The target is an N-acetyltransferase domain-containing protein.

Target sequence: MTLRLAEVTAADFDAAIDLKVHPAQEHLVAPVVKSLAEAFVYPGIAWPRLIFDGDRLVGFLMAFLDIDFAGDGTGTDIRSGLWRLNIAAGEQGRGYGRFAVEAVAAEIRRRGGNRLTATWHSGEDGPERFYLRLGFRLTGEMSGDQVVGELALD

Starting nanobody, numbered sequentially like the target: QVQLQESGGGLVQAGGSLRLSCAASGSTSGIFSRGWYRQAPGKQRELVAHSNIFGKTKYADSVKGRFTISRDNAKNTVYLQMNSLKPEDTAVYYCNARIIYSSSSSENYWGQGTQVTVSS

Predicted structure:
Amino acid sequence: MTLRLAEVTAADFDAAIDLKVHPAQEHLVAPVVKSLAEAFVYPGIAWPRLIFDGDRLVGFLMAFLDIDFAGDGTGTDIRSGLWRLNIAAGEQGRGYGRFAVEAVAAEIRRRGGNRLTATWHSGEDGPERFYLRLGFRLTGEMSGDQVVGELALD
Amino acid sequence: QVQLQESGGGLVQAGGSLRLSCAASGSTSGIFSRGWYRQAPGKQRELVAHSNIFGKTKYADSVKGRFTISRDNAKNTVYLQMNSLKPEDTAVYYCNARIIYSSSSSENYWGQGTQVTVSS
């Protein structure tokens, strides 16, 4: 296993937009093409990356890094978080989701940050077990109809 | 540049309701959050409600349970539904949009304001 993140380039663009999650998960995450359109619209916010195992494209993630959620100039609510995570159908259960979270955490640490946030739907069909097993804790905060979780990065 | 246009203000009796609207136009790429602030005479401008692209909302304690922020992305418009109005809600209401250019650079845009007057 030689897991790595890569930027989206012209060489891998077509494979990236063809990446499909399992059909049962399509309601949980936007397709990659939508996330890349969001990155075009929000270029100061979005941090999109491909996930490779050797030369095999296995997933996609999009994070946001060091974003001022308070917006009042005080810097009192600076957040980094996982915005999108798509693991290819047939590639799940192989540690790629854990790698994605750990890779975003490593980038946050490199920038001097100490926490990674995520949001998710709290229902039984959502990804809560995945985040809790990775060490996320619920903050008690809501973001829209989603719960907010936080992973401390020490 | 971003241009914001409020509408829906006016005079209402205590206990009544109003719905404010704020349409955004111009260079609207990168708008991270939309919100409502208010300023009563002799007071500082205060946050009433805001919402960001991730669906996180924040309300002033004085309006929780009475006011609801919402948006219509197709119309590039944000709304403030104000229920159970009190004389203390009398103010000029300003809509706000914040664009994030990078982790260290953002800019706030403001509407011209709409008067809300709540009579007792």

All structures and outcomes here come from computational prediction, not from experimental measurement.

## Round 1

I31M/F32L/N52D greatly reduces predicted binding, and the nanobody docks differently. In CDR1, Phe32 originally packs against target Ile45, Ile67 and Phe69, whereas Leu32 lies against target Tyr42 and Trp83. Met31 and Asp52 lose their predecessors' faint contacts. The smaller leucine may fill the hydrophobic patch less well, although no substitution is tested alone.

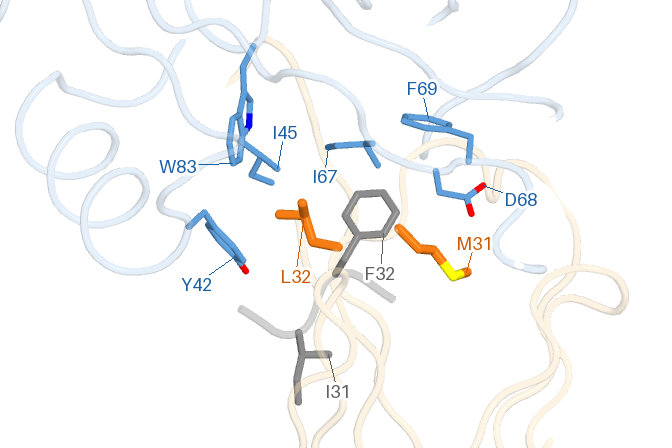
F32L and I31M near target Tyr42, Ile45, Ile67, Phe69 and Trp83, with old side chains gray, new ones orange and target residues blue. The close-ups each come from a single predicted structure, whose polar contacts are dashed; the description keeps to bonds found in a majority of the models.

## Round 2

G55R improves predicted binding and is carried into the parent sequence. Like glycine, Arg55 in CDR2 makes a backbone-to-backbone hydrogen bond with target Gly144. Its long, positively charged side chain also rests on Gly144 and forms a salt bridge with target Asp145, which plausibly explains the gain.

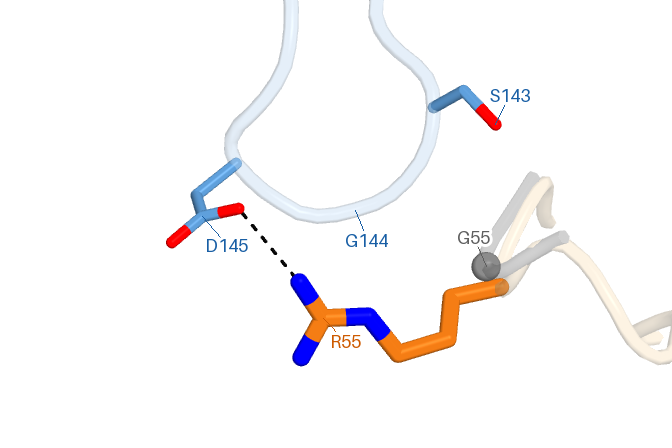
G55R beside target Ser143, Gly144 and Asp145.

## Round 3

I31L/S33I/K56I comes out far behind in the prediction, with no reliable pose. In the parent sequence, Ile31 only grazes target Tyr42, Ser33 has no consistent partner, and Lys56 packs against target Glu141 near the like-charged Arg79. Without a dependable structure, the loss cannot be traced to a particular contact.

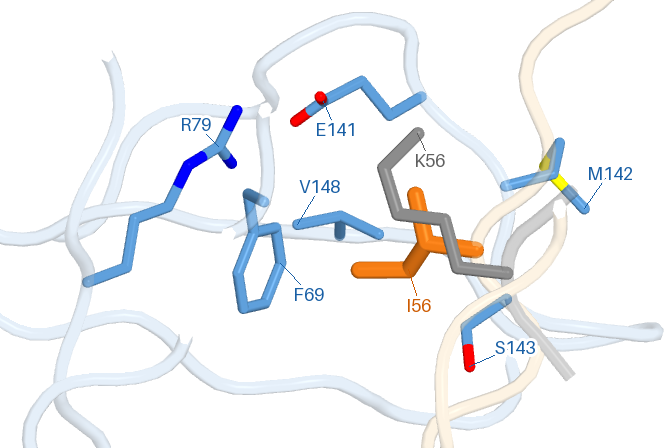
K56I near target Phe69, Arg79 and Glu141.

## Round 4

I31N/N52R yields a much poorer predicted binder that the model cannot place with confidence. Ile31 and Asn52 only brush target Tyr42 and Phe69, respectively, so lost contacts explain little. Either residue might instead help to shape its loop.

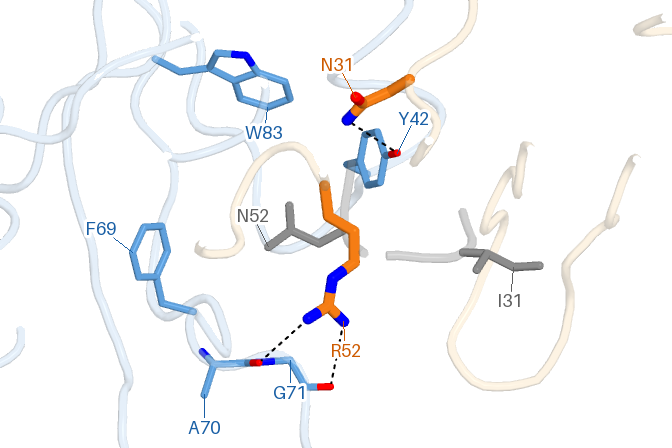
N52R and I31N near target Tyr42, Phe69 and Trp83.

## Round 5

F54L/R55F is predicted to destabilize the complex strongly. Leu54 still meets target Phe64, Phe69 and Trp83, but lacks the ring of Phe54 and its backbone hydrogen bond to target Ser143. Phe55 gives up the bonds to target Gly144 and Asp145 and packs against target Phe69, Arg79, Thr117, Ser143 and Val148. The added packing apparently cannot repay the loss of aromatic and polar interactions.

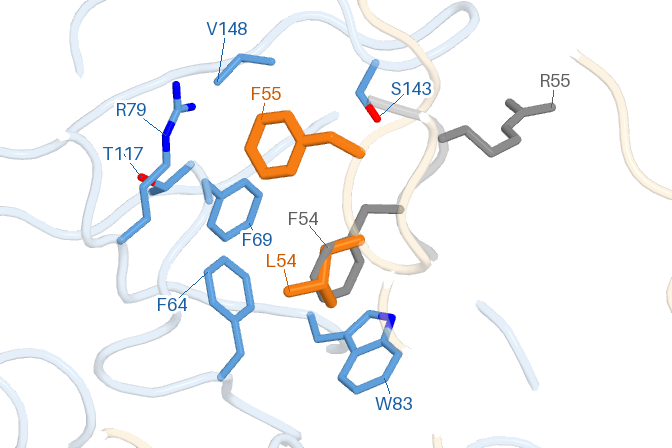
F54L and R55F among target Phe64, Phe69, Arg79, Trp83 and Ser143.

## Round 6

R98Y/S102T comes out ahead in the prediction, and both CDR3 substitutions join the parent sequence. Arg98 hydrogen-bonds to the backbone of target Asp68 and touches target Gly71; Tyr98 drops the bond and packs against both. A flat ring may suit this exposed stretch of loop. Thr102, like serine, only skims target Gly44.

Elsewhere, binder His50, Ile53 and Ile100 gain packing against target Ala70, Ile45 and Gly44, respectively, while binder Ser103 leaves target Asp66. The benefit may therefore be spread across the interface.

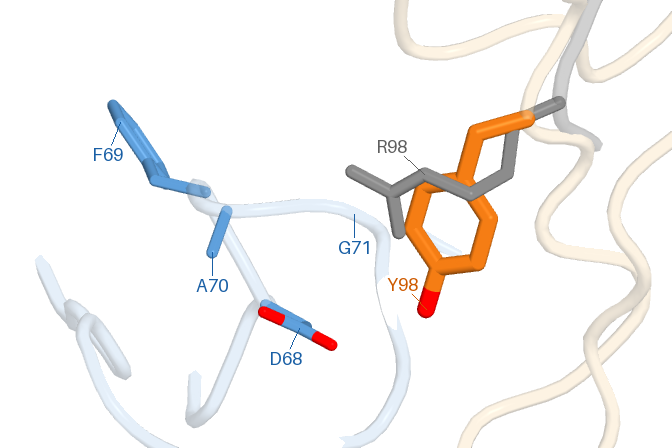
R98Y beside the target loop from Asp68 to Gly71.

## Round 7

S29T/S33I/R55G has a large negative predicted effect and changes the pose. Ser29 lies loosely by target Val41, whereas Thr29 packs against target Phe69, Glu141 and Val148 and hydrogen-bonds with target Glu141, Met142 and Ser143. Gly55 loses the backbone bond to target Gly144, and Ile33 finds no steady partner. New hydrogen bonds need not signal improvement when the original arrangement is lost.

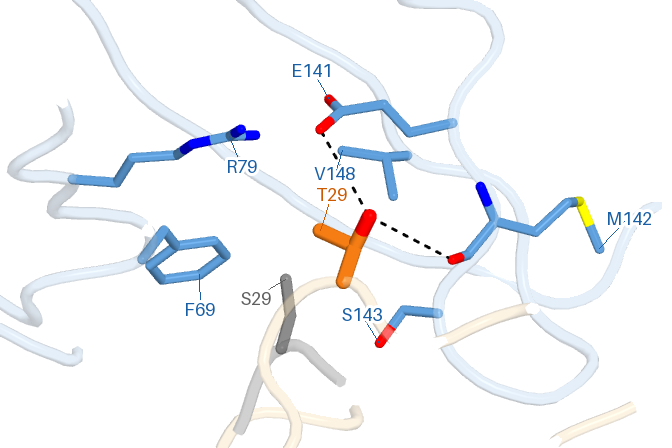
S29T near target Glu141, Met142 and Ser143, with the old binder superimposed on the new pose.

## Round 8

With S33I/K56I, predicted binding is sharply reduced and no trustworthy pose emerges. The current parent sequence packs Lys56 against target Phe69, Arg79, Glu141 and Ser143, with a salt bridge to Glu141 that isoleucine cannot form. This pair also appears in round 3, so I31L is not needed for such a loss, but the share of each substitution is unresolved.

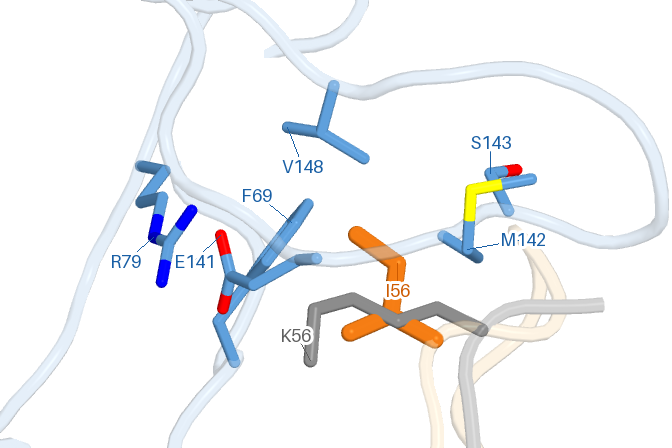
K56I beside target Phe69, Arg79, Glu141 and Ser143.

## Round 9

F54Y/Y98R falls far behind in the prediction and leaves the docking uncertain. Position 98 gives up the ring lying on target Asp68 and Gly71, but earlier designs dock with arginine there. Suspicion thus falls on Tyr54, whose hydroxyl may fit poorly among target Phe64, Phe69 and Trp83, although the substitution is not isolated.

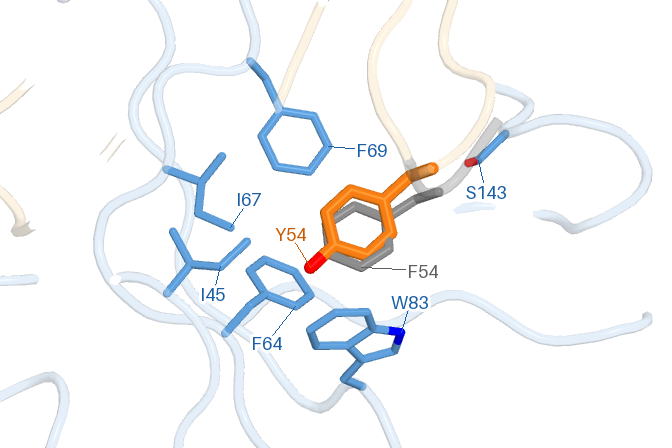
F54Y among target Phe64, Phe69 and Trp83.

## Round 10

K56I/S103P leaves predicted binding essentially unchanged, and the parent sequence is retained. Ile56 packs against target Ser143 and Val148, losing the salt bridge to target Glu141 but also the potential repulsion from target Arg79. These changes may offset one another. Pro103, like serine, hardly reaches target Gly44. The salt bridge is dispensable in this context, so its removal alone is unlikely to explain rounds 3 and 8.

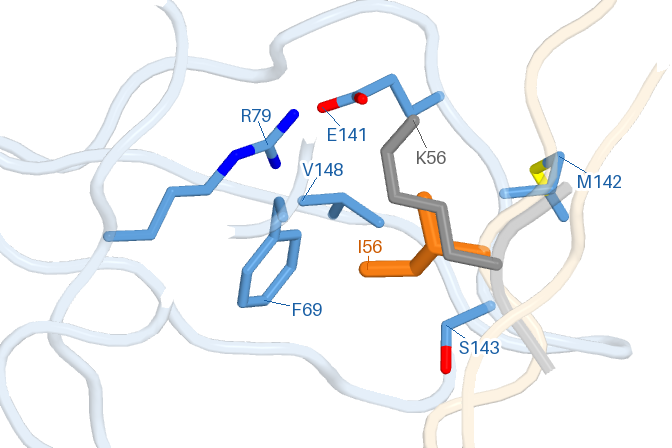
K56I near target Arg79, Glu141, Ser143 and Val148.

## Round 11

S29T on its own makes a poorer predicted binder. Threonine's extra methyl group turns a glancing contact with target Val41 into packing, yet binder Lys56 stops packing against target Arg79 and binder Asn108 loses its hydrogen bond to the backbone of target Gly71. The branched side chain may nudge the nanobody enough to loosen distant contacts.

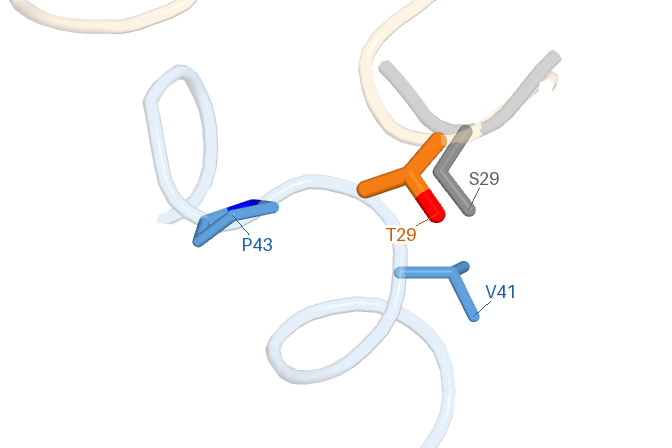
S29T beside target Val41 and Pro43.

## Round 12

F32Y/F54G is predicted to destabilize the complex severely, and the pose changes. Tyr32 keeps target Ile45 but exchanges target Ile67 and Phe69 for Tyr42. Gly54 has no side chain to lay against target Phe64, Phe69 and Trp83. Removing that ring is a likely cause, though the new hydroxyl at position 32 may contribute.

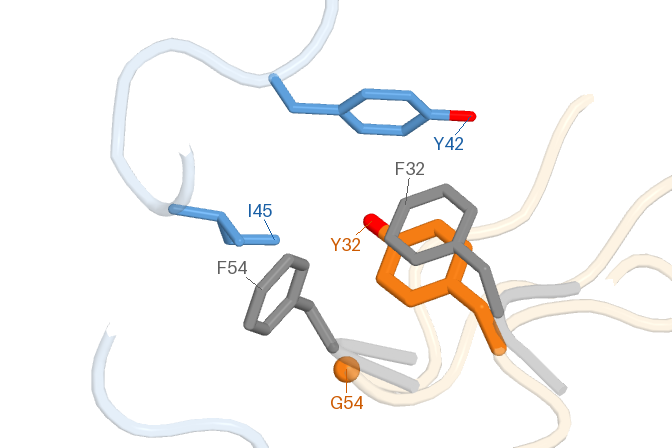
F32Y and F54G with target Tyr42 and Ile45, with the old binder superimposed on the new pose.

## Round 13

For Y101F/S103K, the predicted effect is strongly negative. Tyr101 sits lightly against target Pro43 and Gly44, and Ser103 against Gly44; neither replacement holds a steady contact. The pose shifts, and binder His50, Ile53 and Lys56 lose packing against target Ala70, Ile45 and Arg79, respectively. The faint original contacts do not account for so large an effect.

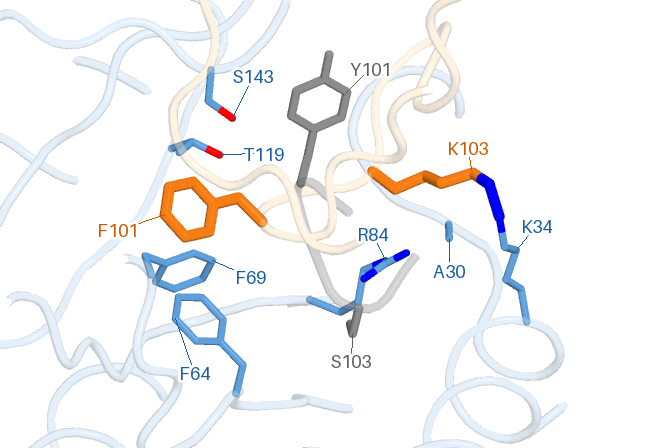
S103K and Y101F with target residues including Lys34, Phe64 and Arg84, with the old binder superimposed on the new pose.

## Round 14

R55Q/Y98N greatly reduces predicted binding. Gln55 preserves the backbone bond to target Gly144, but the small, polar Asn98 loses the packing against target Asp68 and Gly71. Binder Gly30 also loses its backbone bond to target Val41, and binder Ile53 and Lys56 lose some packing. The contacts point toward position 98, without excluding a role for Gln55.

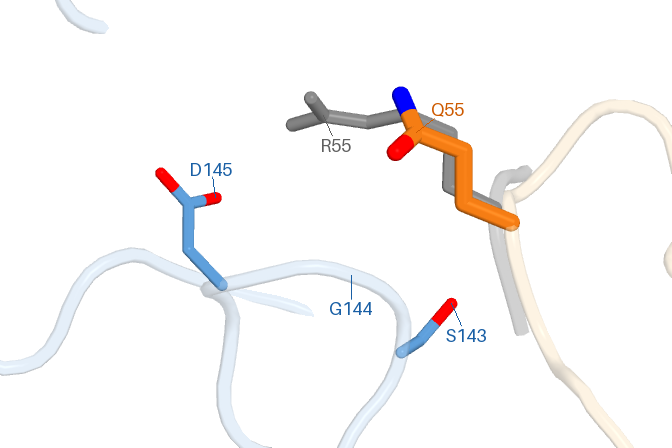
R55Q beside target Ser143, Gly144 and Asp145.

## Round 15

F32L/I53V/Y98A is a far poorer predicted binder, with no credible pose. Each substitution shrinks a packing side chain: Phe32 lies on target Ile45, Ile67 and Phe69, Ile53 on target Tyr42, Ile45 and Trp83, and Tyr98 on target Asp68 and Gly71. Together they probably remove too much contact surface.

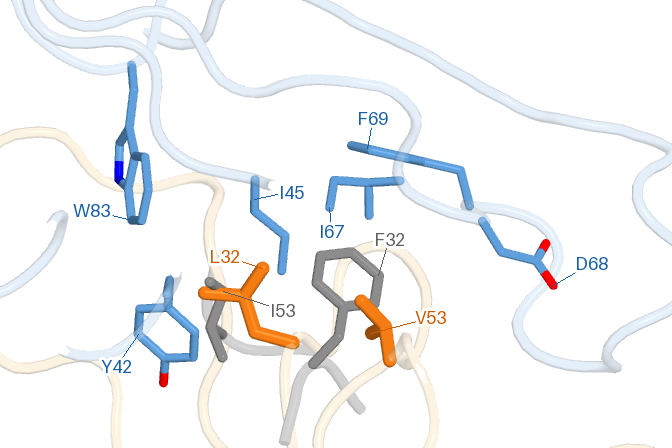
F32L and I53V near target Tyr42, Ile45, Ile67, Phe69 and Trp83.

## Round 16

S33I/R55G/S105T is predicted to stabilize the complex and becomes the parent sequence. Unlike Ser33, Ile33 packs against target Phe69, adding a hydrophobic contact. Gly55 keeps the backbone bond to target Gly144, and the salt bridge seen for Arg55 in round 2 is no longer evident in the design it replaces. Position 105 has no steady target contact before or after, and binder Ile53 loses target Ile45.

Ile33 is a plausible contributor, but it also appears in the heavy predicted losses of rounds 3, 7 and 8. Round 7 differs only in having Thr29 and Ser105, which shows how much context matters.

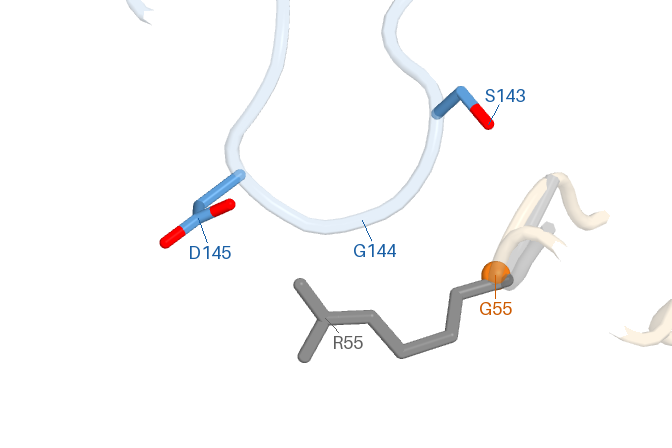
R55G beside target Ser143, Gly144 and Asp145.

## Round 17

F54S/Y98W/T102V comes out far behind in the prediction and docks differently. Ser54 loses the packing against target Phe64, Phe69 and Trp83 and the backbone bond to target Ser143. Trp98 lies against target Glu38 and Tyr42 instead of Asp68 and Gly71, while the backbone of Val102 bonds to target Arg84. Loss of the Phe54 ring is again a likely cause, though not an isolated one.

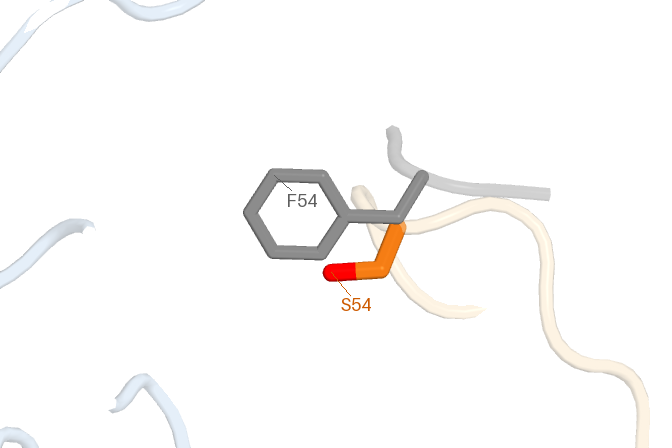
F54S, with the old binder superimposed on the new pose and no target residue near enough to draw.

## What the predictions favor

The best design is that of round 16, which carries S33I/R98Y/S102T/S105T relative to the start. It is a much better predicted binder, with a confidently modelled interface.

Final sequence: QVQLQESGGGLVQAGGSLRLSCAASGSTSGIFIRGWYRQAPGKQRELVAHSNIFGKTKYADSVKGRFTISRDNAKNTVYLQMNSLKPEDTAVYYCNAYIIYTSSTSENYWGQGTQVTVSS

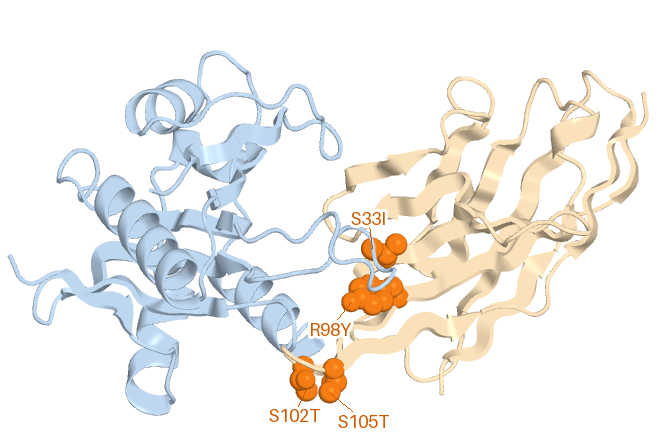
The final complex, with the target pale blue, the binder pale orange and side chains that differ from the start as orange spheres.

The predictions favor hydrophobic coverage of target Tyr42, Ile45, Phe64, Ile67, Phe69 and Trp83, supplied by binder Phe32, Ile53, Phe54 and Ile100 and, in a suitable context, Ile33. Every variant replacing either phenylalanine falls far behind, although each carries other substitutions. The target loop from Asp68 to Gly71 appears to suit tyrosine at binder position 98, supported by binder His50 and Asn108.

Backbone hydrogen bonds from binder Gly30, Phe54 and Gly55 to target Val41, Ser143 and Gly144 complete the interface. Charge seems more negotiable: glycine or arginine can serve at position 55, and Lys56 pairs with target Glu141 but can give way to isoleucine alongside Pro103. The predictions argue against smaller or more polar residues at positions 32 and 54, small residues at 98, threonine at 29, and new contacts gained by displacing the pose.